Redesigning a minibinder against a DUF3761 protein

The target is a DUF3761 domain-containing protein from Solirubrobacterales: MSHRLPLGLLAAAIGGLSLVPASASAATCSLSADDKYHKANNAKPTYTRSLKATGGASCATAKKMIGAYYKCRVSGGKGKKGRCSKKVLGYSCSEKRSNVIATQFDATATCRKGKARIVTAYTQFT

The starting binder has 65 residues: MPDAIIQQAIRTQAPNDEAEEKAMRKFFELRDGGSSSPEEIAEKALPGFDESILEKVREEILKAQ

A model of the two together, with the target as the first chain:
């Protein structure tokens, strides 16, 4: 009599909501054309593609971060390829680079201070 | 990389600073849009450039692919 084997209990995976916070309105900061492209200067990266501020960070502070983070990157003696290893406006920043070639790279930087978060994507000519 | 070919042409061959700035802004706009091929970006970003420069850029893009 092989009919006594219990069927395996399948714990139904609860199709729950993602843990993505609903309060994270994507605070994409507006960038004018002059905010985005800067031919050869010592204040900002060559091209800022995007800027986001969340978790209580303001777009005014995020716009200041563009220049302040750039200055941190380039002040360490490595020029425009330099990386920032210090806090910037009280934020701790890290970045991922892509499309790296001899004359330029793309990067996405994330800066955090408590719940405040600033994300900027940029291209740097070197 | 095809994008670098176009950027280098803009940086070195633009007839003046205003043309360079306009071409570079258009280049980044098309790149951000994500739907343009390198050939299309060159055609749209370089309209004020000498035709011989455009032909060379097209040729170099083809070699890079």

The target site combines a helix and loop bearing Asp34, Tyr37 and Lys39 with strands bearing Tyr47, Arg49, Gln104, Asp106, Thr123 and Phe125. The binder's second helix makes most of the contacts, and its first helix reaches the target's Gln104 and Phe125. All structures and binding effects here are calculated, and none has been measured. Each design modifies the reference, the best design so far, and is compared with it.

Q: What does Arg25Asn + Pro38Leu do to the starting binder?

A: Predicted affinity increases, and this becomes the reference. In the second helix, Arg25 contacted the target's Ala33 and Tyr37 and formed a salt bridge with its Asp34. The shorter Asn25 rests on Tyr37 and hydrogen-bonds to its backbone. Binder Glu20 gains a hydrogen bond to that tyrosine, and binder Glu21 no longer sits near the like-charged Asp34, which may offset the lost bridge. Position 38, in the third helix, makes no lasting contact either way, but neither change is tested alone.

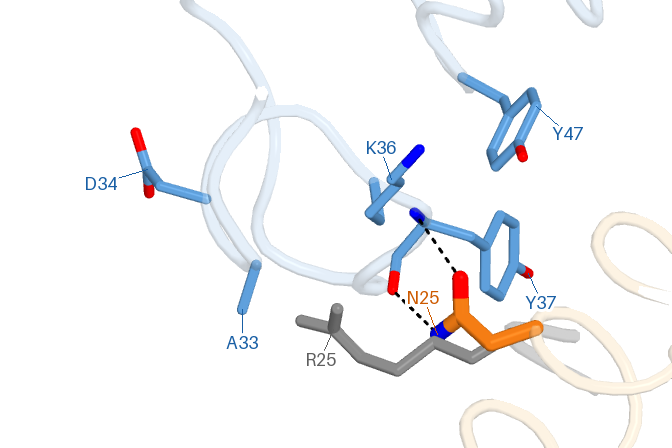
Arg25Asn near target Ala33, Asp34 and Tyr37, with the old side chain gray, the new one orange and target residues blue. Here and below, any dashes link polar atoms that lie close in one sampled model; some don't hold up in repeat predictions, and the text doesn't count them.

Q: How does Asn25His + Phe28His fare?

A: The modelled interaction gets much weaker, with no reliable placement of the binder. Asn25 held target Tyr37, while Phe28, also in the second helix, lay against the target's Tyr37, Tyr47, Thr123 and Phe125. A smaller, more polar histidine may cover that patch poorly.

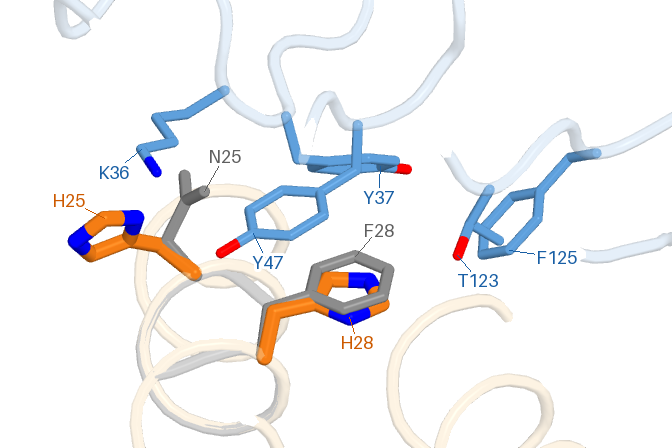
Phe28His and Asn25His overlaid on the earlier pose, near target Tyr37, Tyr47 and Phe125.

Q: What about Glu20Arg + Met24Ala?

A: The calculation strongly disfavors it and settles on no binding mode. Arginine reverses the charge that paired with target Lys39, and alanine removes most of the methionine that nestled against target Tyr37 and Phe125. Either could be costly.

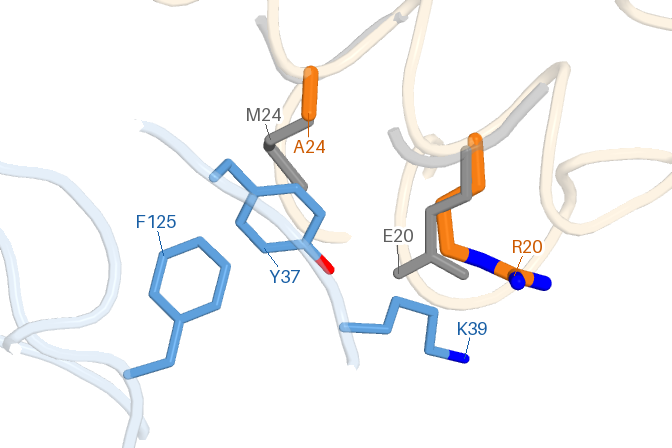
Met24Ala and Glu20Arg overlaid on the earlier pose, near target Tyr37, Lys39 and Phe125.

Q: And Asn25Gln + Asp32Val?

A: This is expected to reduce affinity greatly, and the arrangement becomes uncertain. Asp32, in the second helix, hydrogen-bonded to target Tyr47 and touched target Arg49. Valine cannot make that bond, and glutamine's extra length may misplace the amide that reached Tyr37.

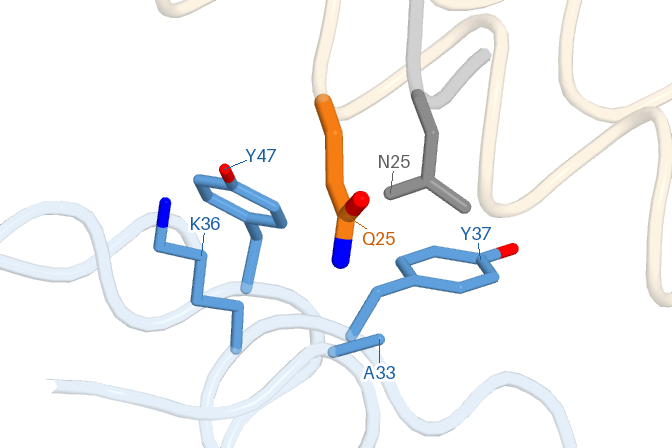
Asn25Gln near target Lys36, Tyr37 and Tyr47.

Q: What follows from Met1Tyr + Gln7Asn + Glu20Ser?

A: Predicted affinity decreases sharply, leaving no dependable model of the complex. The terminal Met1 touched target Ile101, and Gln7, in the first helix, hydrogen-bonded to target Gln104. Their replacements may fit less well, and serine lacks the charge and reach Glu20 offered to target Lys39.

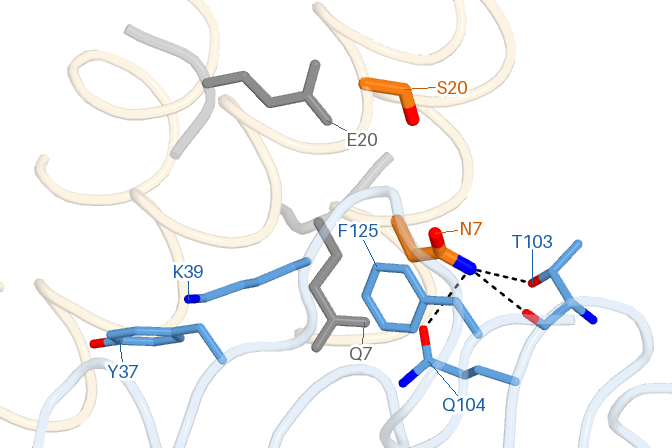
Gln7Asn and Glu20Ser near target Lys39, Gln104 and Phe125.

Q: How does Met1Asn + Gln7Thr + Glu21Arg compare?

A: The modelled interaction gets stronger, and all three changes enter the reference. Asn1 still touches target Ile101, and Thr7 preserves the hydrogen bond to Gln104 and the packing on Phe125. Glu21 contacted the target's Tyr37, His38 and Lys39, whereas Arg21 leans only on Tyr37, a ring that suits arginine's flat, charged tip. Binder Met24 now also reaches target Tyr47, and binder Asn25 leaves Tyr37 to hydrogen-bond with Tyr47. This reseating may explain the gain, although binder Asp3 ends up near the like-charged target Asp106.

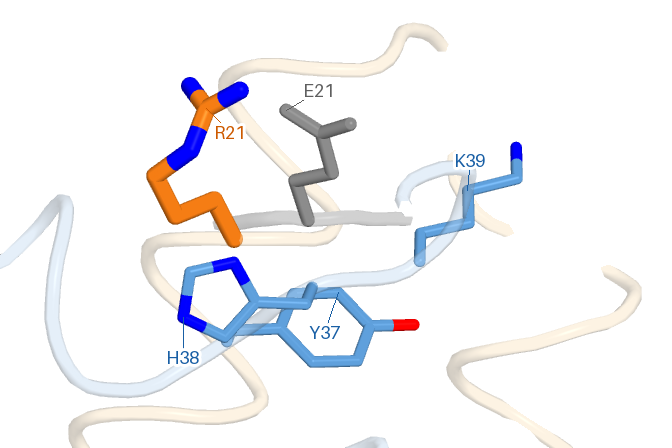
Glu21Arg beside target Tyr37, His38 and Lys39.

Q: What is the effect of Asn16Glu + Gly34Pro?

A: Predicted affinity decreases. Both positions lie in binder loops, without stable target contacts before or after. Binder Asp3 even moves away from target Asp106, so the contacts do not explain the decline.

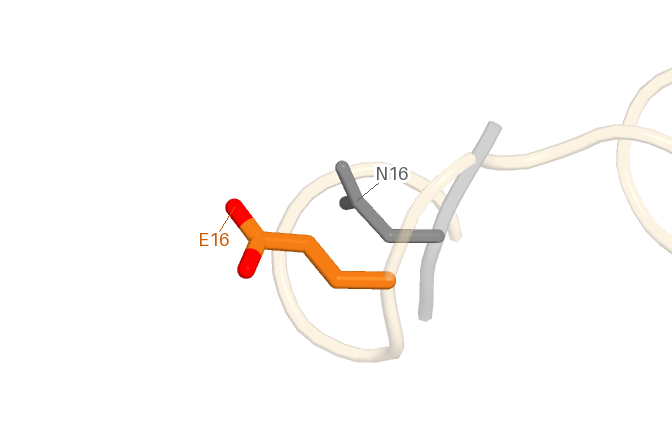
Asn16Glu, with no target residue near enough to draw.

Q: Where does Glu20Val + Met24Ala lead?

A: To a much weaker modelled interaction and an unresolved binding mode. Valine can neither pair with target Lys39 nor hydrogen-bond to Tyr37. Alanine probably leaves a gap where Met24 met the target's Tyr37, Tyr47 and Phe125.

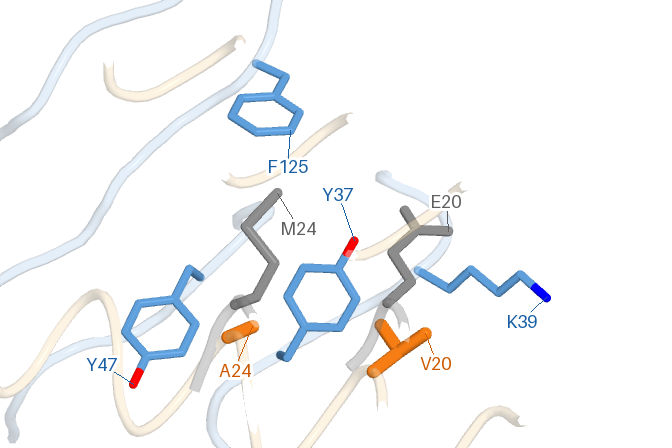
Met24Ala and Glu20Val near target Tyr37, Lys39, Tyr47 and Phe125.

Q: What happens with Glu20Gln + Phe28Tyr?

A: Predicted affinity decreases steeply, and the binder's position is in doubt. Both changes look mild, but glutamine lacks the charge for the salt bridge to target Lys39. Tyrosine adds a hydroxyl where Phe28 now fits against the target's Tyr47, Arg49 and Thr123, possibly with little room to spare.

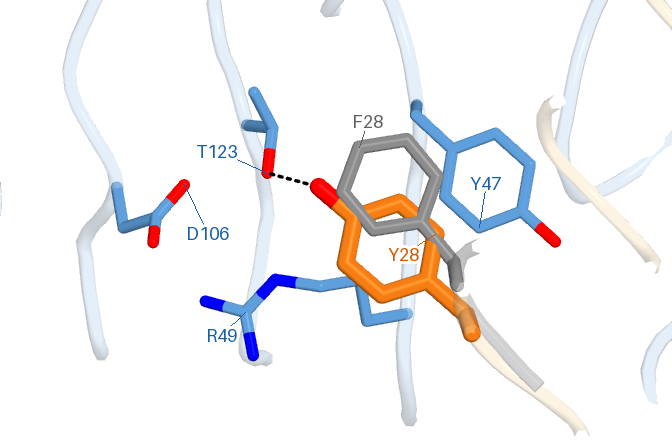
Phe28Tyr near target Tyr47, Arg49 and Thr123.

Q: How about Met24Leu + Phe28Thr?

A: The pair is heavily disfavored by the calculation, which finds no convincing fit. Leucine stays hydrophobic, but its branched shape may not follow methionine's path among the target's rings. Threonine gives up the aromatic surface that met target Tyr47 and Arg49.

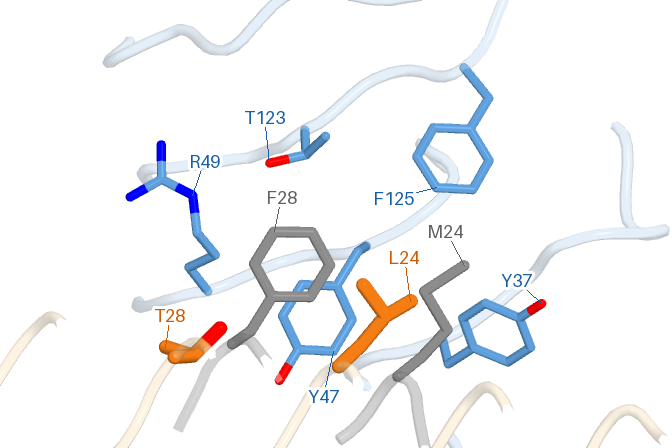
Met24Leu and Phe28Thr near target Tyr37, Tyr47, Arg49 and Phe125.

Q: What does Phe28Lys + Arg31Ile bring?

A: A large decrease in predicted affinity, without a trustworthy structure. Lysine replaces a ring with a positive charge beside target Arg49. Isoleucine removes binder Arg31's own closeness to that arginine, but also its salt bridge to target Asp106.

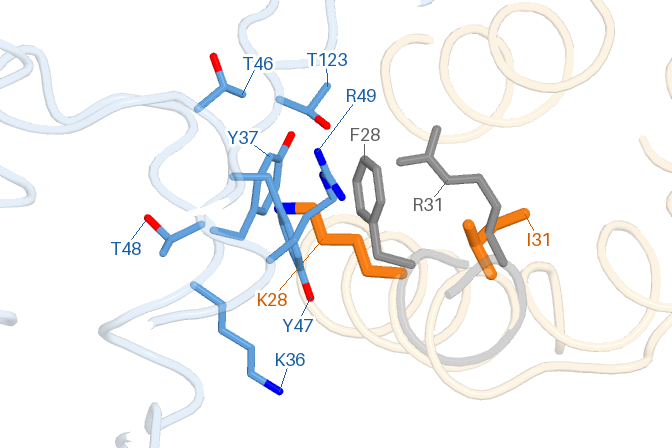
Phe28Lys and Arg31Ile overlaid on the earlier pose, near target Tyr47, Arg49 and Thr123.

Q: And Asn1Trp + Glu20Phe?

A: The modelled interaction gets far weaker, and the docking is unclear. Tryptophan adds bulk where Asn1 touched target Ile101. Phenylalanine could in principle stack on target Tyr37, but cannot replace Glu20's hydrogen bond or salt bridge.

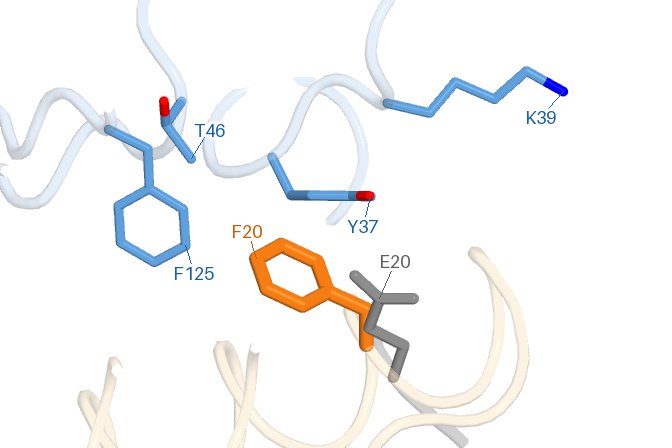
Glu20Phe near target Tyr37, Lys39 and Phe125.

Q: What comes of Phe27Tyr + Leu62Arg?

A: It is expected to enhance affinity and becomes the reference. Neither position, in the second and fourth helices respectively, holds a contact with the target before or after. However, binder Arg21 gains hydrogen bonds to the backbone of target Ala33 and Tyr37, and binder Asp3 is no longer near target Asp106. The benefit may be indirect, through how the helices settle.

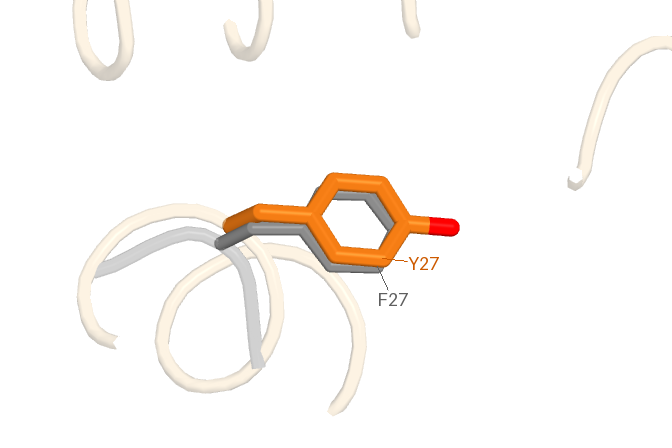
Phe27Tyr, with no target residue within drawing range.

Q: How does Gln8Ala + Asp17Asn + Phe28Trp turn out?

A: Predicted affinity decreases greatly, and no credible complex emerges. Gln8 had no regular contact, but asparagine removes the charge behind Asp17's salt bridge to target Lys39. Tryptophan may be too large for Phe28's place against target Tyr47, Arg49 and Thr123.

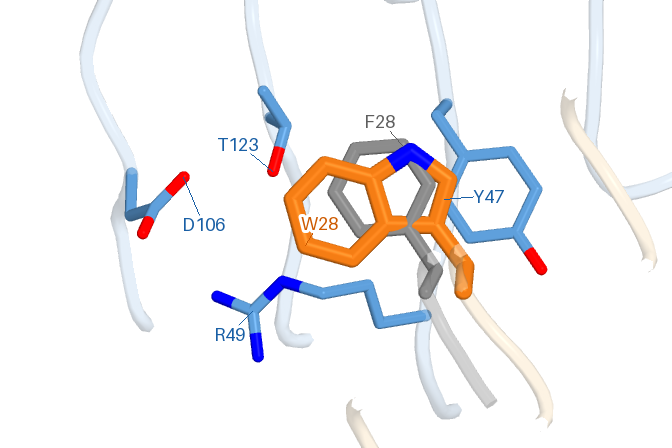
Phe28Trp near target Tyr47, Arg49 and Thr123.

Q: What about Asp3Glu + Thr7Gln + Asn25Tyr?

A: It is strongly disfavored by the calculation. Asp3 only grazed the target, whereas Glu3 hydrogen-bonds to its Asn99. Gln7 keeps the bond to target Gln104 but not the packing on Phe125. Tyr25 trades asparagine's bond to target Tyr47 for packing on Lys36 and Tyr47 and backbone bonds to Lys36 and Thr48. Meanwhile, binder Glu20 switches from Tyr37 to Tyr47, and binder Arg21 loses its bond to Ala33. The new contacts seem to come at the price of displacing the second helix.

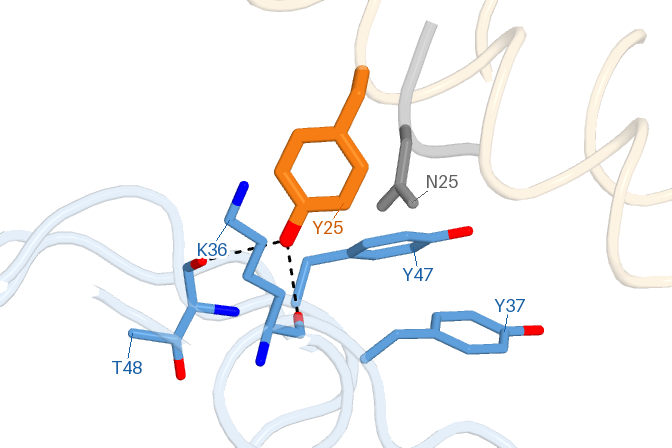
Asn25Tyr near target Lys36, Tyr47 and Thr48.

Q: What does Gln13Ala + Gly34Pro do?

A: The modelled interaction gets weaker. Neither first-helix position 13 nor loop position 34 engages the target, yet binder Arg21 loses both backbone hydrogen bonds, while binder Asn25 gains packing on target Tyr47. Both designs with Gly34Pro decline, suggesting that this loop needs glycine's flexibility, though the change is never isolated.

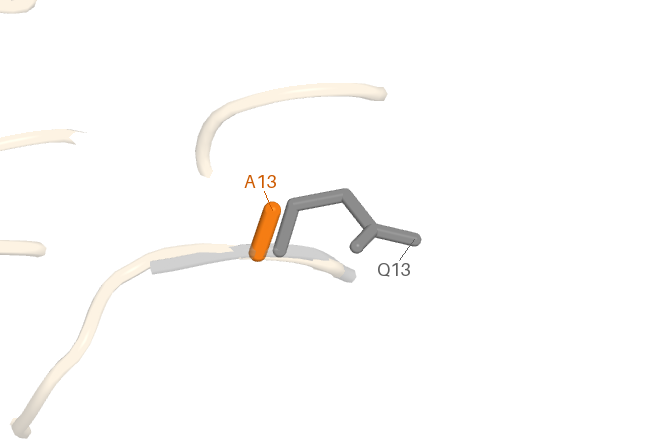
Gln13Ala, with no target residue close enough to show.

Q: How does Arg11Glu + Glu20Phe + Arg21Glu fare?

A: It is expected to reduce affinity severely, with no clear binding geometry. Arg11, in the first helix, lay on target Phe125, and Arg21 donated hydrogen bonds to the target's backbone, which charged glutamate cannot do. Glu20's link to target Lys39 is also removed.

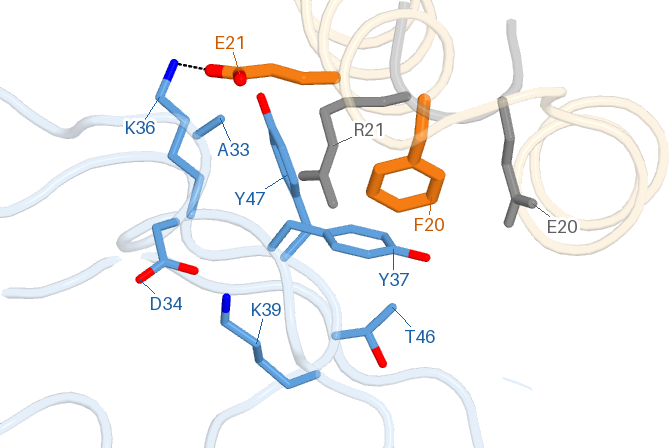
Arg21Glu and Glu20Phe near target Ala33, Tyr37 and Lys39.

Q: What happens with Arg11Met + Met24Leu + Arg31Asn?

A: Predicted affinity decreases by a wide margin, and the binder cannot be placed reliably. Methionine might retain Arg11's packing on target Phe125, but leucine reshapes the central aromatic contact, and asparagine cannot form Arg31's salt bridge to target Asp106.

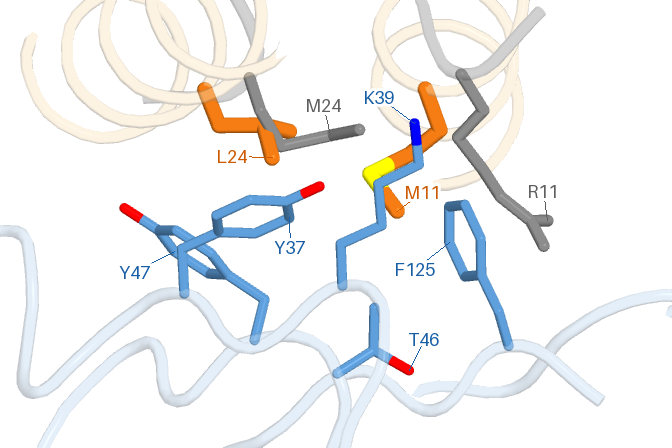
Met24Leu and Arg11Met near target Tyr37, Tyr47 and Phe125.

The best design carries Met1Asn + Gln7Thr + Glu21Arg + Arg25Asn + Phe27Tyr + Pro38Leu + Leu62Arg. Its predicted affinity is far higher than the starting binder's, and its interface is modelled with confidence.

Its sequence is: NPDAIITQAIRTQAPNDEAERKAMNKYFELRDGGSSSLEEIAEKALPGFDESILEKVREEIRKAQ

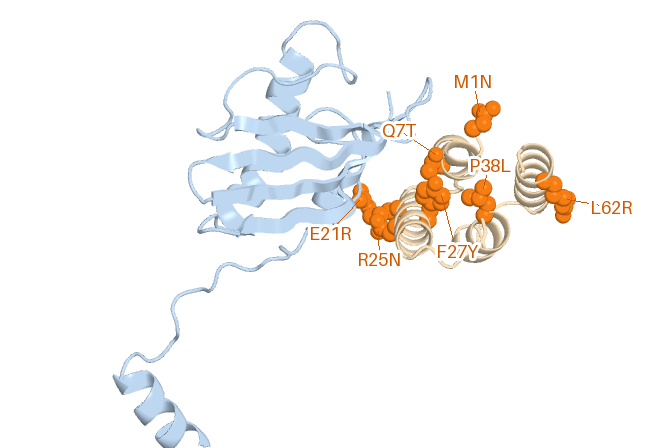
The final complex, with the target pale blue, the binder pale orange and side chains that differ from the start as orange spheres.

The predictions favor a binder whose second helix covers the target's aromatic patch with a flexible, hydrophobic Met24 against Tyr37, Tyr47 and Phe125, and a plain Phe28 ring against Tyr47, Arg49 and Thr123. Around these they favor acidic Asp17 and Glu20 facing target Lys39, Arg21 reaching the backbone of target Ala33 and Tyr37, a compact Asn25 bonding to target Tyr47, and Arg31 pairing with target Asp106. On the first helix, Thr7 bonds to target Gln104 and joins Arg11 on Phe125.

The calculations argue against removing the acid at binder position 20, replacing Met24 or Phe28 even with similar residues, enlarging Asn25, or putting proline at 34. Every design with such a change does worse, but each also carries other changes, so no single residue's contribution is established.